# Fitting a minibinder to an oxidoreductase core domain

A tryptophan sits in a loop of the target's binding site, right beside a leucine, on a surface that also offers charged side chains and backbone groups for hydrogen bonding. The target is a bacterial pyruvate:ferredoxin oxidoreductase core domain-containing protein, possibly just one domain of it.

Target sequence: MMEKVQFKPYTDPGRDYSWSTRGKPEDRESNFITSLFIKPEEMEQVNLQLQRTYREIENNEVRYDTYETEDADLVLVAYGLSARIASKVMHILRNKGLKVGLVKPITLWPYPYKILNELADRVKGFFVMELNAGQMVEDVRLGVNGKKEVGFYGRMGGMIYSPEEVAEKAEAFARKIGM

The binder has 64 residues, arranged as two helices joined by a loop.

Starting binder: NKEERIEELKERLKKTYEDFYYNDYFYYYYYYNGILTKEEYKGYRKYYFYRFILALKLLREVLQ

Here is the predicted structure of the unmutated complex.
């Protein structure tokens, strides 16, 4: 049996974006199921694209910034918008006397596993901030490799958390890990 | 056992596909509204897309 794979193309938000929202589950389920049936010719193209994607990933340099990690007991991990909020969270918690640092991945693929693993040898834990149910936290846990506790906070549905809201969650986690 | 692995990978593929479209929708919305830079949006999109591509690769390898 042939499997079909269908990827929705990226679209400009100035167009009708309704086809790509997380609306009706049946609509999304139908597209996914249909995408699993690929003719042999289509499978070759998917395989060629996959090989090219892996070469791009393998050639990418790992880049990240660290802030206040040299004396940290807790390290926040956040990218992009969440990283900008995490900077404020770090300052809020340091003003309360908690030694909080921050790792900001710059490149996400490959994820900066090595620095997370090295930090895990000397910090008490990590706290990951995302605007979803948690996907980057899985990569942070891979890097930490069970050496220390990894906490998580996320918001769903397009909601953006405040620095104060996250600071409360991160402080509760800090107390849990003996800070 | 192979059948359990195939079902696991199919579920992972479905999940990463849904995660890609969920995140692309909201992070593009943030970019369009000036909350994200273009480079931040591209970074988010690549990350979630590559998670899906990895899941697809793993499933294809088992089905061979």
């Amino acid at each position: 049996m042939m499997e079909k794979v269908q990827f929705k193309p990226y679209t400009d938000p100035g167009r009708d974006y309704s086809w790509s929202t997380r609306g009706k589950p049946e609509d999304r389920e139908s597209n996914f199921i249909t995408s699993l049936f690929i003719k042999p010719e289509e499978m070759e193209q998917v395989n060629l694209q996959l090989q090219r994607t892996y070469r791009e990933i393998e050639n990418n340099e790992v880049r990240y910034d660290t802030y206040e990690t040299e004396d940290a007991d807790l390290v926040l991990v956040a990218y992009g918008l969440s990283a900008r909020i995490a900077s404020k969270v770090m300052h809020i918690l340091r003003n309360k006397g908690l030694k909080v640092g921050l790792v900001k991945p710059i490149t996400l693929w490959p994820y900066p596993y090595k620095i997370l693993n090295e930090l895990a040898d000397r910090v008490k834990g990590f706290f990951v901030m995302e605007l979803n149910a948690g996907q980057m936290v899985e990569d942070v846990r891979l890097g930490v490799n069970g050496k220390k506790e990894v906490g998580f906070y996320g918001r769903m549905g397009g909601m953006i958390y405040s620095p104060e809201e996250v600071a409360e969650k991160a402080e509760a986690f800090a107390r849990k890990i003996g800070m | 056992n192979k059948e359990e692995r195939i079902e696991e990978l199919k579920e992972r593929l479905k999940k990463t596909y849904e995660d890609f479209y969920y995140n692309d929708y909201f992070y593009y919305y943030y970019y369009y509204n000036g909350i994200l830079t273009k480079e931040e949006y591209k970074g988010y999109r690549k990350y979630y897309f590559y998670r899906f591509i990895l899941a697809l690769k793993l499933l294809r390898e088992v089905l061979q």

That tryptophan is the target's W109, and the binder's second helix lies against it. Each trial makes one or more replacements in the current lead, the best design so far. All structures and outcomes here come from a model's predictions, with nothing measured at the bench.

## 1. What does Y28F do in the first helix?

Y28F leaves predicted affinity about the same, so the starting design remains the current lead. The tyrosine rests against the target's P13, while the phenylalanine meets its Y10. Hydrogen bonds from binder D24 to target Y17 and from binder Y44 to the target's L81 backbone disappear, at no evident net cost.

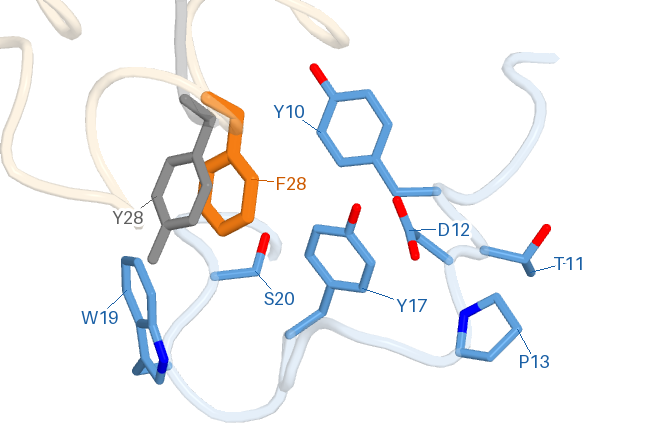
Y28F near target Y10 and P13, with the old side chain gray, the new one orange and target residues blue. Only one of the repeated predictions is pictured each time, with dashes for its possible hydrogen bonds; the text goes by what most predictions agree on, which may be fewer bonds.

## 2. How does shortening a lysine with K14A play out?

With K14A, the design is about as likely to bind, by the model, and the replacement is not kept. The lysine forms a salt bridge with the target's E29, whereas alanine makes no lasting contact. Exposed salt bridges often contribute little because water competes for both charges, which may be the case here.

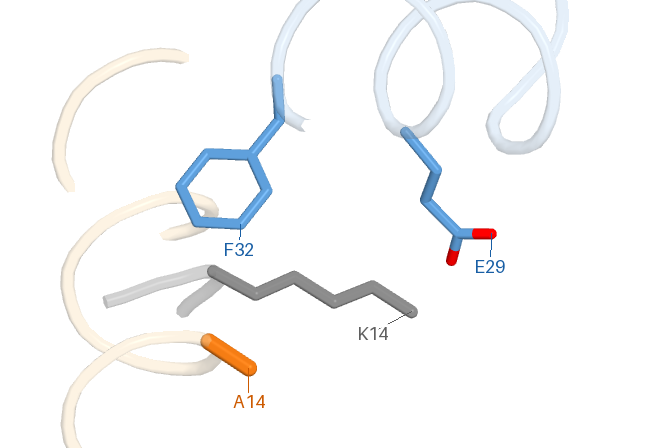
K14A beside target E29 and F32.

## 3. What comes of a larger ring, Y22W?

Y22W is expected to reduce affinity, so the tyrosine stays. From the first helix, it lies against the target's N132 and M156 and hydrogen-bonds to the backbone of G157. The variant cannot be placed reliably, but tryptophan is bulkier and lacks the hydroxyl, so it plausibly cannot reproduce that fit.

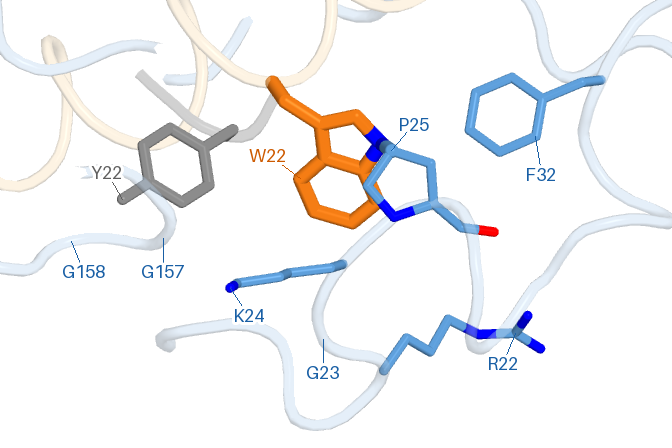
Y22W with target residues including F32, G157 and G158.

## 4. How does the second helix respond to Y44R?

Predicted affinity is far lower with Y44R, and the current lead stands. The tyrosine nestles against the target's Y79, G80 and M136, with hydrogen bonds to the backbone of Y79 and L81. The model finds no dependable arrangement for the arginine variant. A likely reason is the cost of burying a charge among largely nonpolar neighbours.

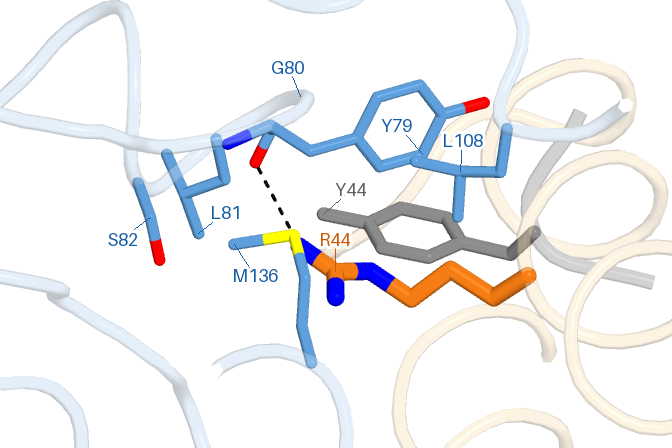
Y44R among target Y79, G80, L81 and M136.

## 5. What about Y44M at the same position?

Y44M is expected to leave affinity roughly unchanged and is not carried forward. Methionine gives up the hydrogen bonds but touches the target's Y79 and L108. The binder shifts, its first helix trading contacts with target E29 and F32 for F7 and Y10. Taken with Y44R, this suggests that uncharged bulk matters more here than the hydroxyl.

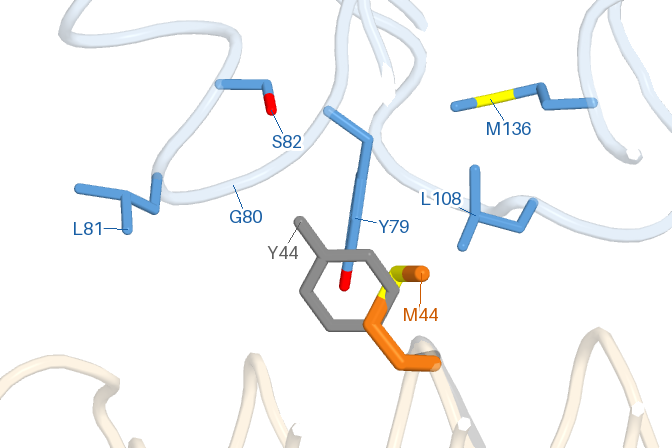
Y44M among target Y79, L108 and M136.

## 6. What happens with Y50M, next to the target's tryptophan?

Y50M makes the design more likely to bind, by the model, and this variant becomes the current lead. The tyrosine contacts the target's T53, I57 and W109 and hydrogen-bonds to E56. Methionine loses that bond, keeps the packing and also reaches target Y54 as the binder repositions. A flexible, nonpolar chain may follow this hydrophobic patch better than a rigid ring.

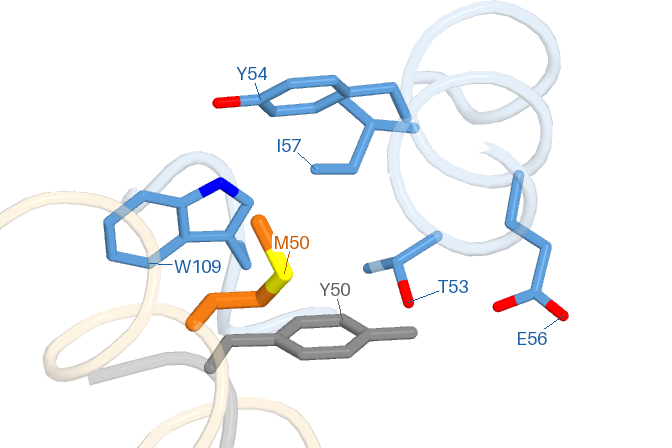
Y50M against target T53, Y54, E56, I57 and W109.

## 7. What does the pair Y21V/I35F change?

Predicted affinity is higher with Y21V/I35F, and both replacements join Y50M in the current lead. Binder Y21 only grazes target Y17, whereas valine settles against target Y10. In the binder's loop, phenylalanine keeps isoleucine's contact with target L81 and its backbone hydrogen bond to R84, and adds I160.

The binder also moves, bringing its Y25 onto target R15 and its Y28 onto target W19, while its M50 leaves target Y54. Broader packing could explain the gain, but neither replacement can be credited alone.

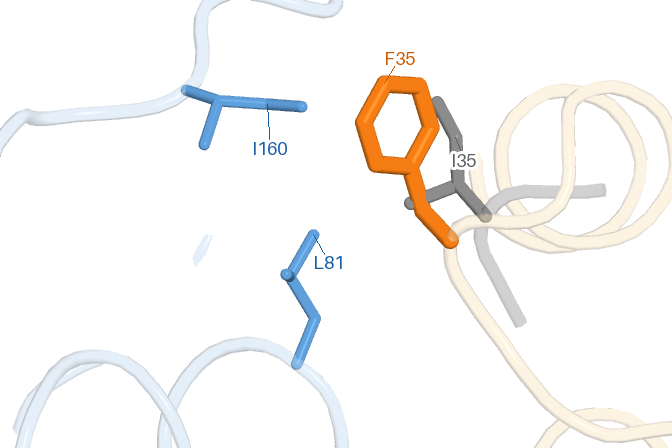
I35F near target L81 and I160, with the old binder laid onto the new pose.

## 8. What is the effect of two serines, K10S/Y47S?

K10S/Y47S is expected to reduce affinity sharply and is discarded. Binder K10 has no steady partner at this stage. Binder Y47, however, fits against the target's L108, W109, M136 and D139, and hydrogen-bonds to D139. Losing that ring is the likelier cause, although the replacements are not tested separately and the variant's placement is uncertain.

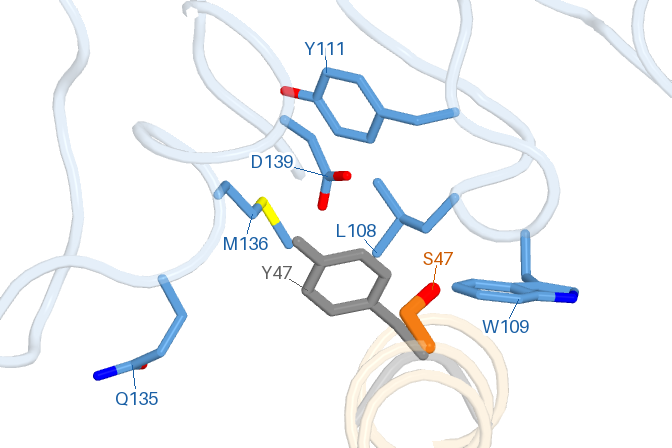
Y47S laid onto the earlier design's pose, near target L108, W109, M136 and D139.

## 9. How does D19L, an acid turned hydrophobic, fare?

The D19L variant is much less likely to bind, by the model, so aspartate stays. It sits against the target's Q135, which leucine hardly reaches. The binder shifts: its Y22 loses target N132 and M156, and its N23 loses a hydrogen bond to N132. New hydrogen bonds from binder Y27 and R51 apparently do not compensate. The small polar residue may help keep the first helix seated.

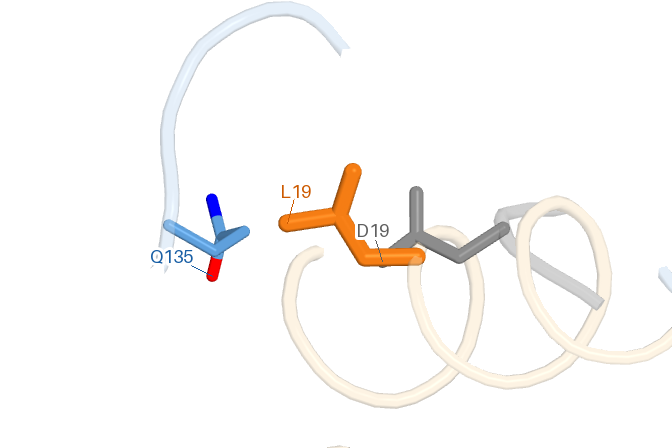
D19L beside target Q135.

## 10. Does exchanging positive charges with K46R matter?

K46R makes little difference to predicted affinity, and the current lead is unchanged. Lysine just brushes the target's W109, and arginine only skims W109 and I57. With the same charge and similarly marginal contact, there seems little to gain or lose.

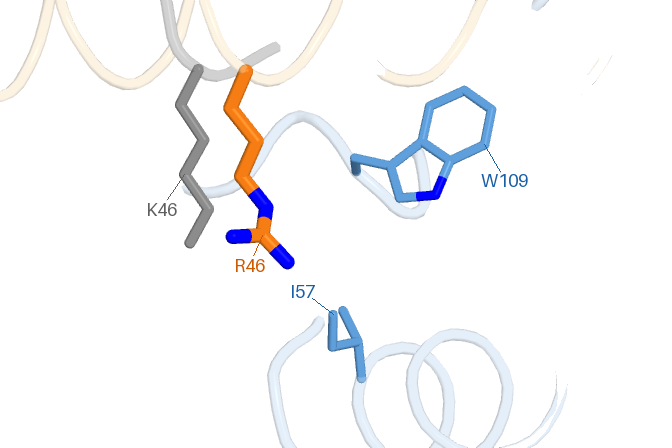
K46R near target I57 and W109.

## 11. What does L63S do near the binder's end?

Modelled affinity holds about level with L63S, which is not adopted. Neither leucine nor serine engages the target consistently, so this position appears to lie outside the interface.

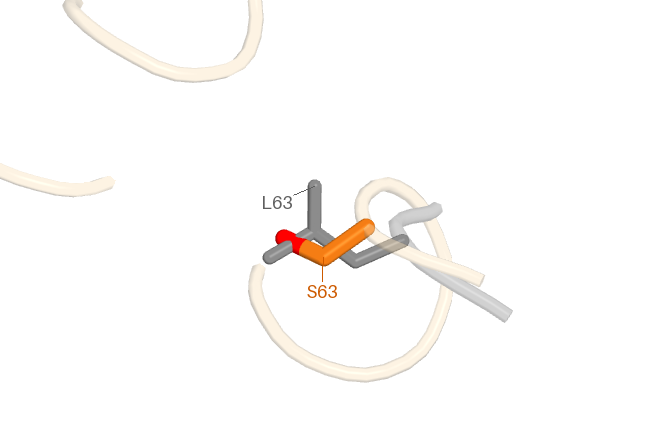
L63S with the old binder laid onto the new pose and no target residue close enough to draw.

## 12. What follows from two amides, L9N/R51Q?

L9N/R51Q gives much lower predicted affinity, and neither replacement is kept. Binder R51 leans on the target's Q135 and forms a salt bridge with E138, which neutral glutamine cannot do. Binder L9 has no regular target contact, but asparagine there could weaken the helix. With no trustworthy model of the complex, either or both may be responsible.

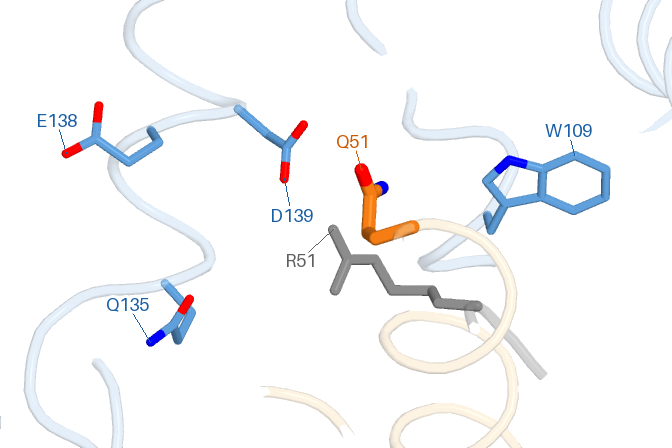
R51Q near target W109, Q135, E138 and D139.

## 13. What happens when G43M adds a side chain?

G43M is expected to enhance affinity and enters the current lead. Glycine scarcely meets the target's Y79 and L108, while methionine presses against both and against T107. It probably fills an empty space, and may also steady the second helix. The gain comes despite a lost backbone hydrogen bond from binder E40 to target Y79, and binder R45 approaching the like-charged target R28.

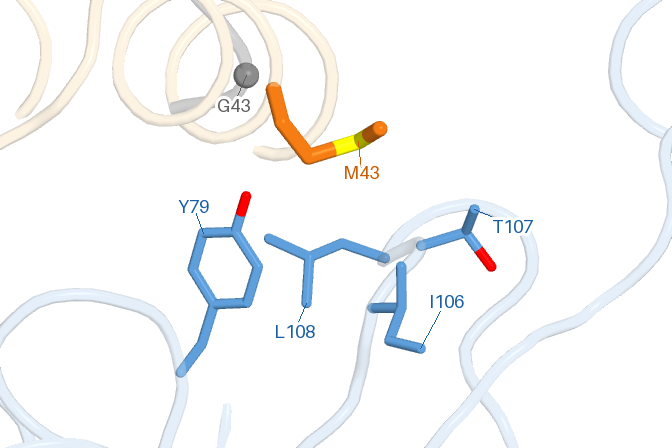
G43M against target Y79, I106, T107 and L108.

## 14. How does the design respond to Y41E?

Y41E leaves the design far less likely to bind, by the model, and is dropped. The tyrosine makes only glancing contact with the target's R28, and the variant has no reliable placement. The contacts do not explain so large an effect.

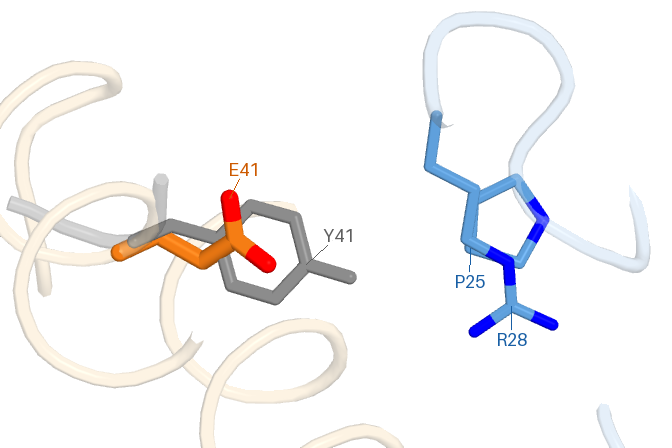
Y41E laid onto the earlier design's pose, near target P25 and R28.

## 15. What does removing a charge with R12M do?

Predicted affinity falls steeply with R12M, so arginine stays. It forms a salt bridge with the target's E138, whereas methionine finds no stable partner. The binder shifts, losing the salt bridge from its D24 to target R28 and the packing of its Y25 and Y32 against target R15 and S20. Unlike binder K14, this charge seems to hold the first helix in position.

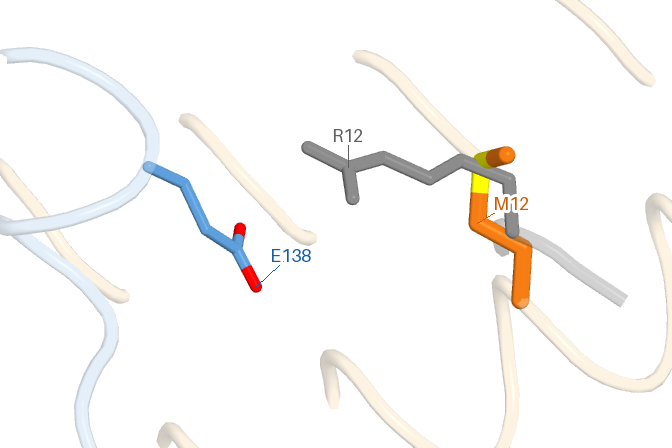
R12M beside target E138.

## What does this target want from a binder?

The best design overall is Y21V/I35F/G43M/Y50M. Its interface is modelled with confidence, and its predicted affinity is far higher than the starting binder's.

Final binder: NKEERIEELKERLKKTYEDFVYNDYFYYYYYYNGFLTKEEYKMYRKYYFMRFILALKLLREVLQ

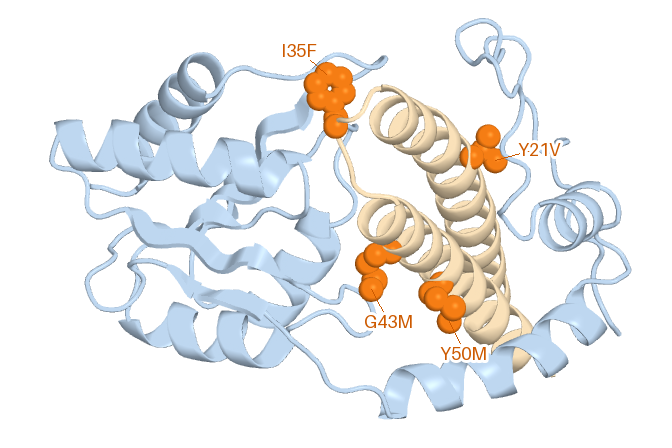
The final complex, with the target pale blue, the binder pale orange and the side chains of Y21V/I35F/G43M/Y50M as orange spheres.

The predictions favor nonpolar packing along the binder's second helix: methionine at 43 against target Y79, T107 and L108, methionine at 50 against target I57 and W109, and a large uncharged residue, tyrosine or methionine, at 44. Valine at binder position 21 and phenylalanine at 35 are favored as a pair.

Around the target's N132, Q135 and E138, they favor polar partners: arginine at binder position 12, aspartate at 19 and tyrosine at 22. Binder Y47 and R51 also look worth keeping, though that evidence comes from paired replacements.

The predictions argue against arginine at binder position 44, tryptophan at 22, leucine at 19, methionine at 12 and glutamate at 41. Binder positions 14, 28, 46 and 63 tolerate the replacements tried, with little change in expected affinity.